# Mutating a minibinder against YmdB

The target is the bacterial RNase III regulator YmdB.

Target sequence: MPFSVVHHDITDMQVDAIVNAANTDLLMGGGVCGAIFRAAGASRMQEACDRLSPIRTGEAVITPGFDLPARYVIHTAGPLWRGGDHNEEALLRSCYRSCLAIASVHGCTSMAFPLISAGIYGYPRAEALDVAEDEIRYWLKENDSTMDVKLALWP

Starting binder sequence: NEYVRKRIAELRPLVAAADTVDSLYDTAHQAGALLGYVEFHADEMDKEEVEEFKSQITGLIYRLLAKLP

Co-folded model of the target and the binder:
């Protein structure tokens, strides 16, 4: 199956789309989000995002990749971890599904995800990894998809 | 929230002084992380306080973006 975990800087990946772990206002942030904005050209990326903001937790939207190797950036707002009883898992699964669906509709044959919500949003890393793999593999199977999907962890 | 006020006060001079690509992105990284902190702890603050903090941090981020090429 075309799913793998890699240790690579997501901003360098030669894929059709990369996923940004965004906030709901689609503002340039820290961490992976900041790295993506910097590599894309922050002013152009912010301008594109301002036409699409806000989004809800669990939703995704798409922009060009601008100066990134990737053709597109798919921005998704993952849940804030509040202990696990605020629908966090379902919202995180919605992020993966929404990004996969958008990539498919735009004709992407490859894409890369960061580990959504695991940074300052506090989702426990082991659980976030399980959700990512489970939801991505499930979606690829249910859609008979051959899209090459990578989970890019920091090197 | 006293921590957030302190961090915003620390960021203002950094935003004002940032004049290189690296300093602009380093400062934006700090501001973005603080925005995430506010969102993570929003339940511990008044809604008005949260909105004021987000407004101040968002303003700092846009000032940094305006200085980028």
């Amino acid at each position: 199956m075309p799913f793998s975990v890699v240790h690579h800087d997501i901003t360098d990946m030669q894929v059709d789309a990369i996923v940004n772990a965004a906030n709901t206002d689609l503002l340039m942030g820290g961490g992976v989000c900041g790295a993506i904005f910097r590599a894309a050209g922050a002013s152009r990326m912010q301008e594109a995002c301002d036409r699409l903001s806000p989004i809800r937790t669990g939703e995704a939207v798409i922009t060009p990749g601008f100066d990134l190797p990737a053709r597109y950036v798919i921005h998704t707002a993952g849940p804030l971890w509040r202990g696990g009883d605020h629908n966090e898992e379902a919202l995180l699964r919605s992020c993966y599904r929404s990004c996969l669906a958008i990539a498919s509709v735009h004709g992407c044959t490859s894409m890369a995800f960061p580990l959504i919500s695991a940074g300052i949003y506090g989702y426990p890393r082991a659980e976030a990894l399980d959700v990512a793999e489970d939801e991505i593999r499930y979606w690829l199977k249910e859609n008979d998809s051959t899209m090459d999907v990578k989970l890019a962890l920091w090197p | 929230n006293e921590y957030v006020r302190k961090r915003i006060a620390e960021l203002r001079p950094l935003v004002a002084a940032a004049d290189t690509v690296d300093s602009l992105y380093d400062t934006a990284h700090q501001a973005g992380a603080l925005l995430g902190y506010v969102e993570f702890h929003a339940d511990e603050m008044d809604k008005e306080e949260v909105e004021e903090f987000k407004s101040q941090i968002t303003g700092l981020i846009y000032r940094l973006l305006a200085k980028l090429p």

All structures and binding effects here are computed rather than measured, and may be mistaken.

1. The H29→E form of the binder is predicted to grip the target far more tightly than the starting design. The start has no reliable bound position, whereas the variant docks with E29, on its second helix, just grazing target G30 and G31. Backbone NH groups in a glycine-rich loop can suit a carboxylate, although so light a contact does not fully explain the gain. This variant becomes the current lead.

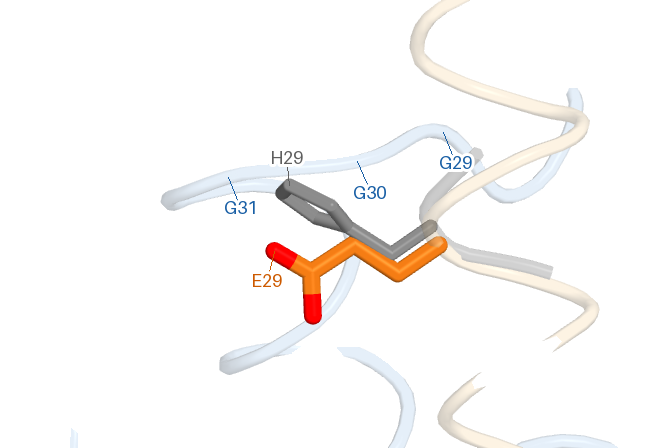
H29→E beside target G29, G30 and G31, with the old side chain in gray, the new one in orange and target residues in blue. Only one of the repeated predictions is pictured each time, with dashes for its possible hydrogen bonds; a bond that most other predictions lack is treated as absent in the text.

2. With V21→D/Y25→Q/A42→Q/D43→Q, the binder is expected to bind far more loosely, and the current lead stays. The variant has no dependable docking. In the lead, binder Y25 on helix 2 lies against target M28, R38 and A42 and hydrogen-bonds to the A42 backbone. The other three binder positions sit in loops and at most brush target R82. Losing the aromatic ring is therefore the likeliest cause, though it is not tested alone.

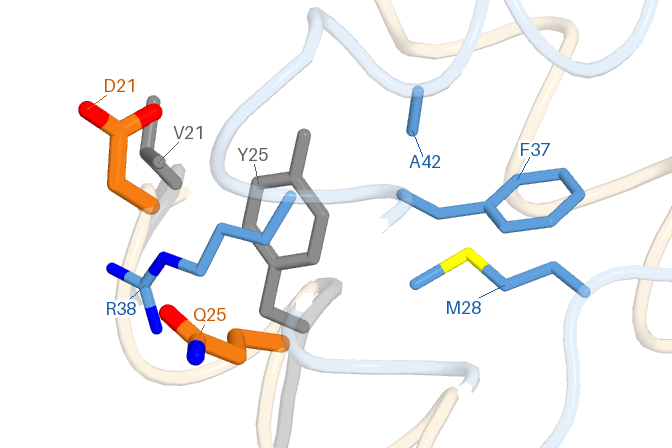
Y25→Q and V21→D, with the variant laid onto the earlier design's pose, near target M28, F37, R38 and A42.

3. For the Y62→H variant, the computed affinity declines, so the mutation is set aside. On binder helix 3, Y62 rests against target L27, Q46 and D50 and hydrogen-bonds to D50. The smaller histidine keeps the hydrogen bond but gives up the packing. A new salt bridge from binder K54 to target D25 apparently does not make up the difference.

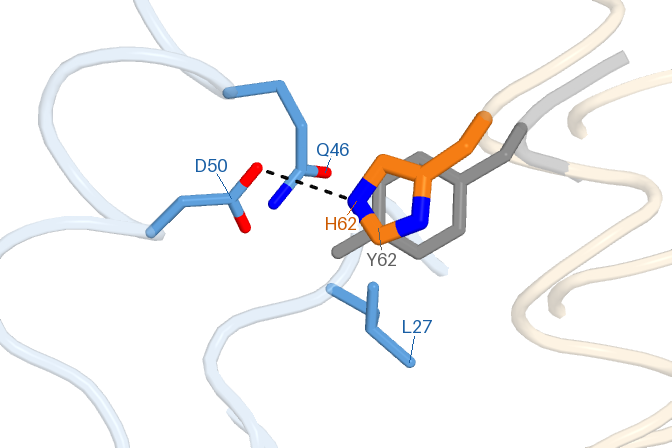
Y62→H with target L27, Q46 and D50.

4. Under A33→E/G36→A/T58→K/L65→V, predicted binding is better, and all four mutations enter the current lead. On binder helix 2, E33 reaches target I120, and A36 skims target L80, I120 and Y121. On helix 3, K58 keeps the contact with target L27, while V65 trades target A42 for M28. Binder I61 and L68 also gather around that methionine, although binder A28 leaves it and Y25 lets go of target A42. Fuller burial of the methionine may help, but no single mutation can take the credit.

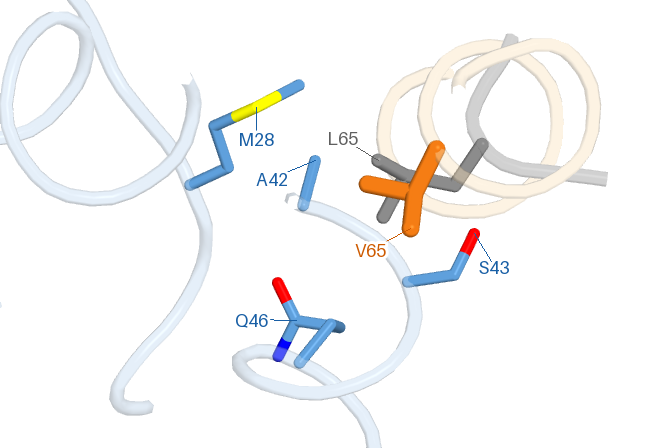
L65→V with target M28, A42, S43 and Q46.

5. The G32→R/E33→Q/K58→R form grips far less tightly in the prediction and is dropped. No convincing complex emerges. In the current lead, binder G32 and E33 face target I120, and binder K58 lies on target L27. Replacing glycine with a long, positive arginine is the most drastic change and may crowd the interface, but the other two could contribute.

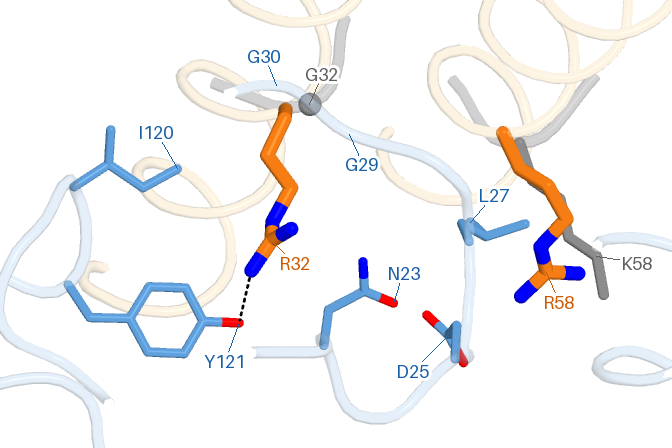
G32→R and K58→R with target N23, D25, L27, G29, G30, I120 and Y121.

6. With A28→W/L35→H/D43→R, the modelled binder holds on far more loosely, leaving the current lead in place. The original residues make only glancing contacts: binder A28 with target M28, G29 and G30, binder L35 with target N23 and L27, and binder D43 with target R82. The variant cannot be placed reliably, perhaps because tryptophan needs more room than there is between helix 2 and the target loop.

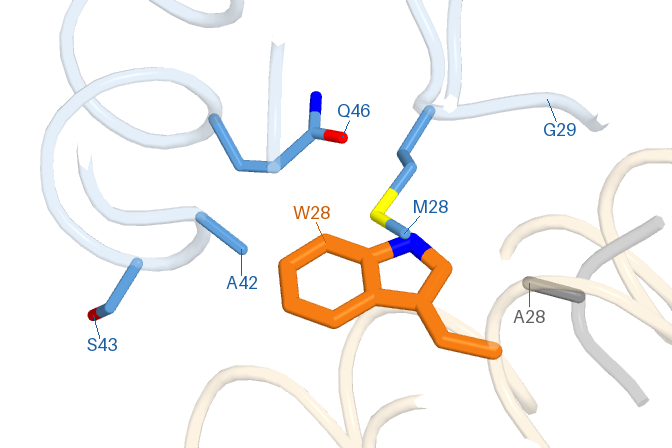
A28→W with target M28, G29, A42, S43 and Q46.

7. For Y62→H, now made on a different background, the predicted affinity improves. In the current lead, binder Y62 touches only target Q46. Histidine keeps that contact, adds target L27 and hydrogen-bonds to target D50, while binder L35 settles against target N23. The mutation that removed packing in variant 3 adds it here, plausibly because the intervening changes shift how helix 3 sits. H62 is carried forward.

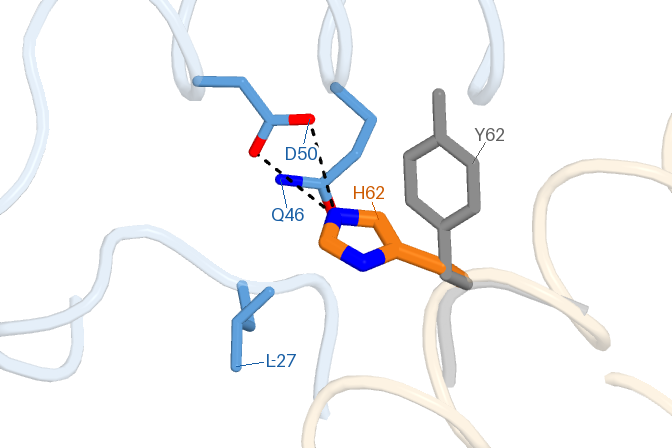
Y62→H beside target L27, Q46 and D50.

8. Under S23→A/E39→H/V50→F, computed binding is better, and the variant becomes the current lead. Binder E39, late in helix 2, holds a negative charge close to target D25. Histidine replaces that repulsion with a hydrogen bond and preserves the backbone hydrogen bond to target R82. This probably outweighs binder H62 slipping off target L27. Binder positions 23 and 50 make no lasting target contact before or after, though indirect effects remain possible.

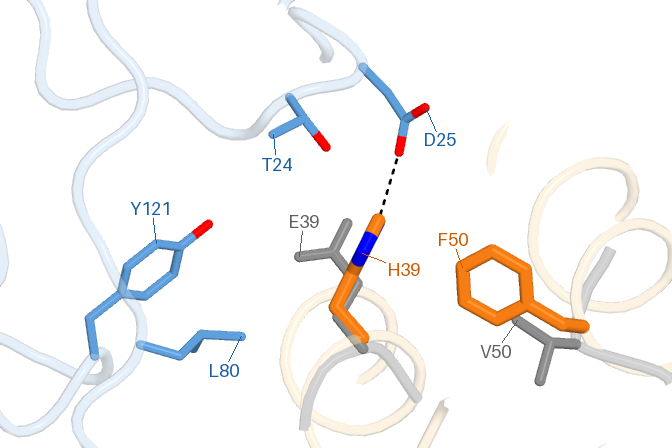
E39→H and V50→F with target T24, D25, L80 and Y121.

9. The T27→V form is expected to grip about as tightly as the current lead and is not adopted. Neither threonine nor the similarly sized valine engages the target from this helix 2 position. Elsewhere, binder D22 gains a salt bridge to target R38 and binder V65 loses touch with target A42, with no evident net effect.

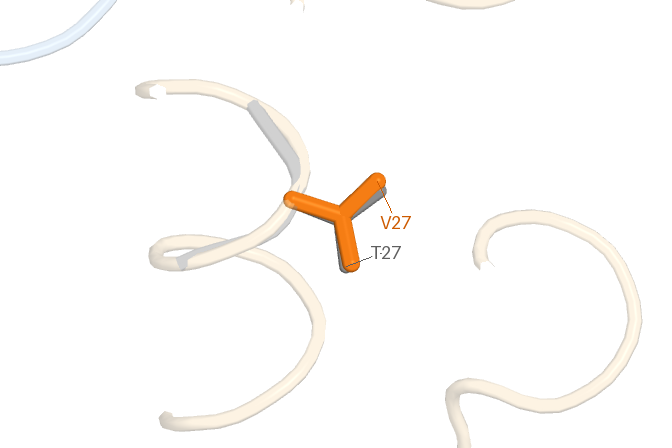
T27→V, with no target residue close enough to be drawn.

10. With L24→P/G32→D/R63→A, the binder is predicted to bind more tightly, and all three mutations join the current lead. Where binder G32 only brushes the target, D32 hydrogen-bonds to target N23 and the G30 backbone and nestles against G29. A short carboxylate seems well matched to this loop, though its effect is not isolated. Binder P24 grazes target M28, and binder position 63 stays out of contact. The binder also gains a salt bridge from D22 to target R38 and recovers packing on target L27 and M28, while its H39 loses the bond to target D25.

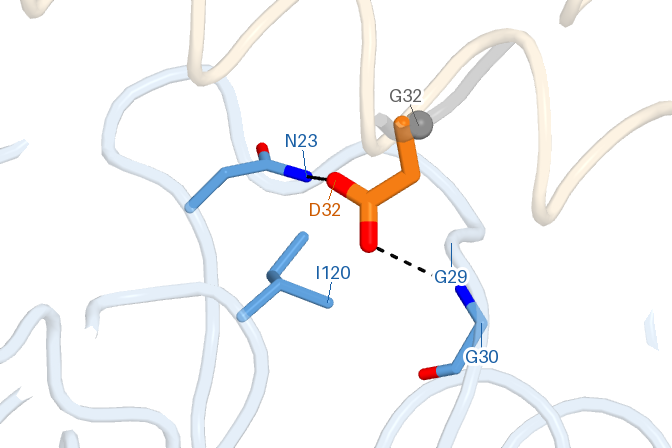
G32→D with target N23, G29, G30 and I120.

11. For the E29→F/D32→R/H62→F variant, the modelled affinity declines steeply, and the current lead stands. No trustworthy binding mode remains. Both binder carboxylates beside target G30 are gone, and phenylalanine cannot reproduce the hydrogen bond from binder H62 to target D50. As in variant 5, arginine at position 32 accompanies a loss of docking, but again it does not come alone.

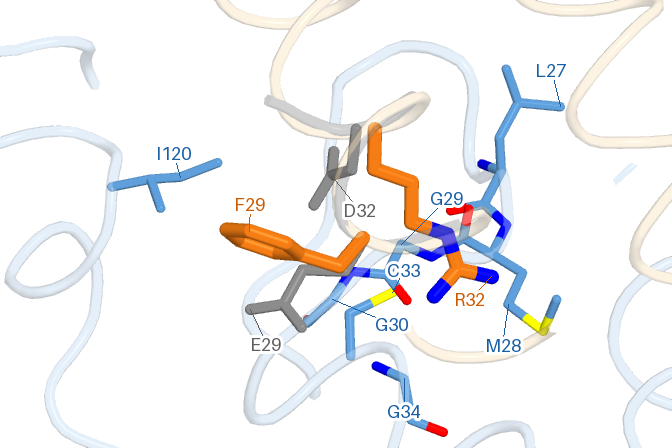
D32→R and E29→F, with the variant laid onto the earlier design's pose, near target L27, M28, G29, G30, C33, G34 and I120.

12. Under A28→T/L35→W/I61→Y, predicted binding is far worse, so none is kept. Binder W35 spreads from target N23 onto D25 and L27, binder position 28 shifts from target M28 to G29 and G30, and binder Y61 retains target L27 and M28. Meanwhile, the binder loses its D32 hydrogen bond to target N23, its D22 salt bridge and its Y25 contact with target M28. The larger side chains seem to make their contacts by displacing more useful ones.

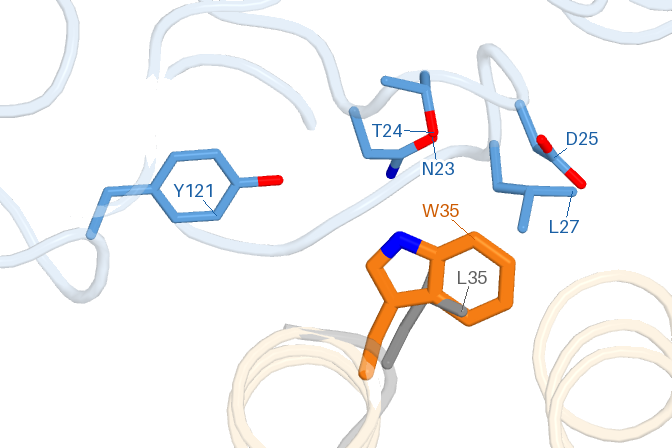
L35→W with target N23, T24, D25, L27 and Y121.

13. The Y25→L/E33→Y/I61→L form is computed to grip far less tightly and is discarded. Binder L25 keeps target R38 and binder L61 keeps target L27, but both lose target M28, as does binder A28. Binder Y33 adds target L80 to its contact with I120, while binder D32 loses its bond to the target G30 backbone. Uncovering the methionine is a plausible cause, suggesting that side-chain shape matters here as well as hydrophobicity.

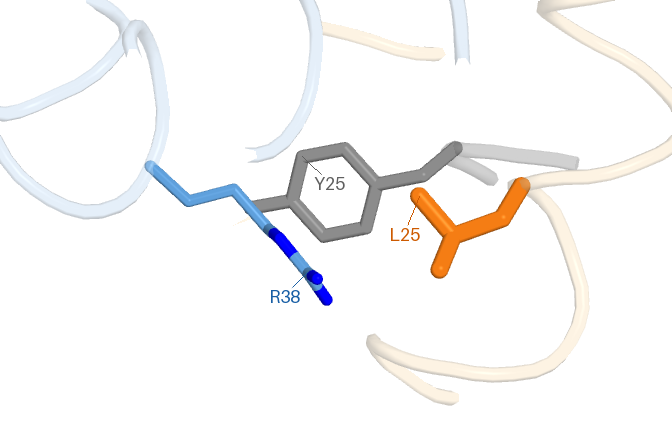
Y25→L near target R38, with the old binder laid onto the new pose.

14. With H62→Y, the binder is expected to bind much like the current lead, which keeps its histidine. Both rings lie against target L27 and Q46 and hydrogen-bond to D50, and tyrosine's extra packing on D50 brings no clear benefit. This fits variants 3 and 7, where the favored residue is whichever one combines the L27 contact with the hydrogen bond.

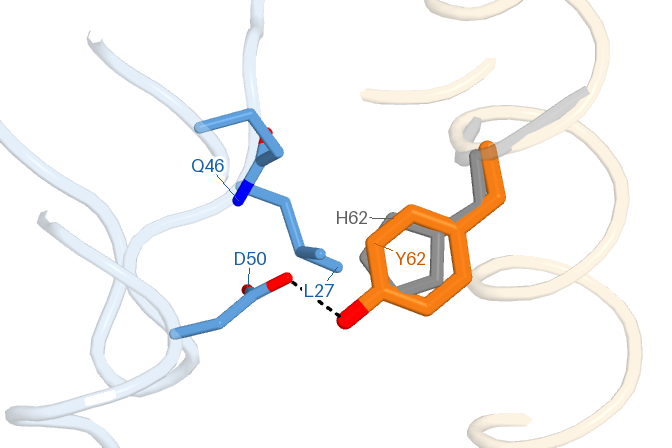
H62→Y with target L27, Q46 and D50.

15. For the D32→F/E33→L/F40→H/L68→V variant, the predicted affinity falls sharply, and the current lead is unchanged. Binder F32 covers target N23, G29 and I120 but cannot make aspartate's hydrogen bonds, while binder L33 stays on I120. At the end of helix 2, H40 only skims target L80 and R82, where phenylalanine sits snugly. In the binder's tail, V68 no longer reaches target M28. A new salt bridge from binder K58 to target D25 seems too little to offset these scattered losses.

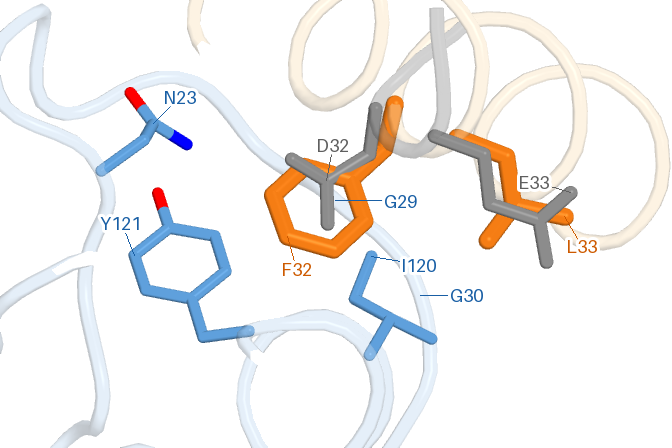
D32→F and E33→L with target N23, G29, G30, I120 and Y121.

16. Under V65→N, modelled binding is far worse, so valine stays. Binder V65 fits against target M28, S43 and Q46. Asparagine keeps Q46 and makes a backbone hydrogen bond with S43, but leaves the methionine. Binder H62 also loses target L27, and binder P69 loses its backbone bond to target S43. This lone mutation suggests that the end of helix 3 needs a nonpolar side chain to stay seated.

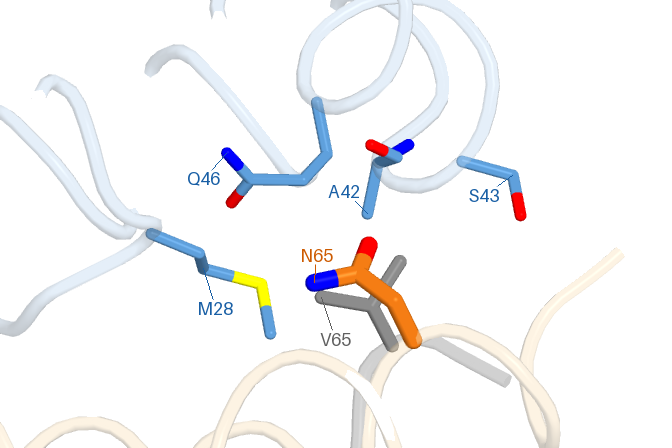
V65→N with target M28, A42, S43 and Q46.

17. The E29→M form is predicted to grip less tightly and is not kept. Methionine lies against target G30 just as glutamate does, but binder A28 loses its contact with target M28. Taken with variant 1, this suggests that the negative charge at binder position 29 contributes something that a side chain of similar length cannot supply by packing.

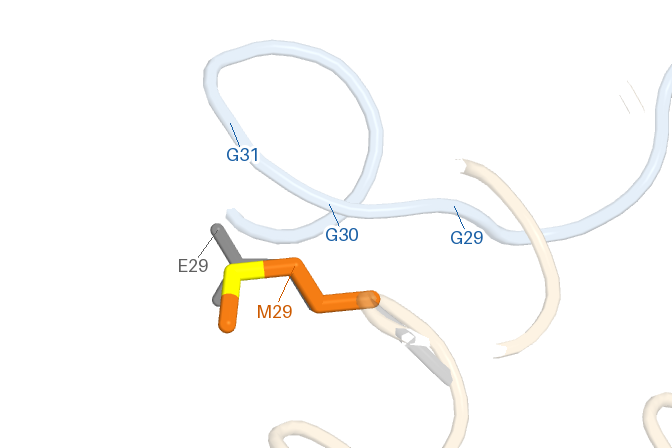
E29→M with target G29, G30 and G31.

The best design overall is variant 10, which carries S23→A/L24→P/H29→E/G32→D/A33→E/G36→A/E39→H/V50→F/T58→K/Y62→H/R63→A/L65→V. It is predicted to bind far better than the start, and its interface is modelled with confidence.

Final binder sequence: NEYVRKRIAELRPLVAAADTVDAPYDTAEQADELLAYVHFHADEMDKEEFEEFKSQIKGLIHALVAKLP

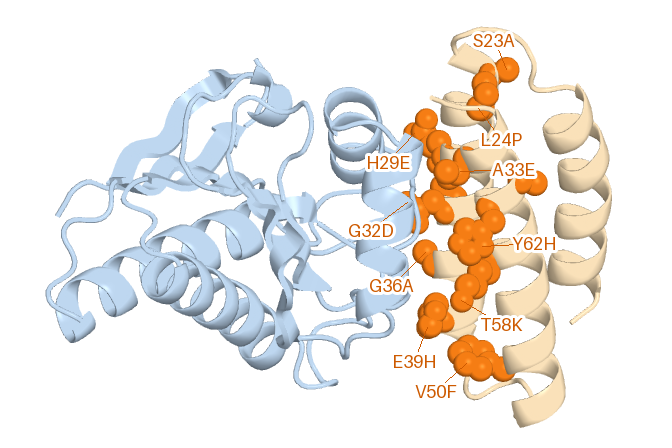
The whole final complex, with the target pale blue, the binder pale orange and the side chains that differ from the start as orange spheres.

Against YmdB, the predictions favor acidic side chains on binder helix 2 facing the target's glycine-rich loop. E29 is supported by single mutations, and D32 by its hydrogen bonds to target N23 and G30. They also favor a close-fitting, largely nonpolar surround for target M28, built from binder Y25, A28, I61, V65 and L68. At binder position 62, either histidine or tyrosine serves when it both touches target L27 and hydrogen-bonds to D50.

Around this core, binder E33, A36 and F40 cover target I120, Y121 and L80, respectively, and binder H39 and F40 make backbone hydrogen bonds with target R82. Binder L35 and K58 rest on target N23 and L27, while binder D22 and K54 form salt bridges with target R38 and D25.

The predictions argue most directly against a polar residue such as asparagine at binder position 65 and against removing the charge at 29. With less certainty, because the mutations come in groups, they disfavor arginine or phenylalanine at 32, extra bulk at 28 and 35, losing the ring at 25, and an acid at 39 beside target D25.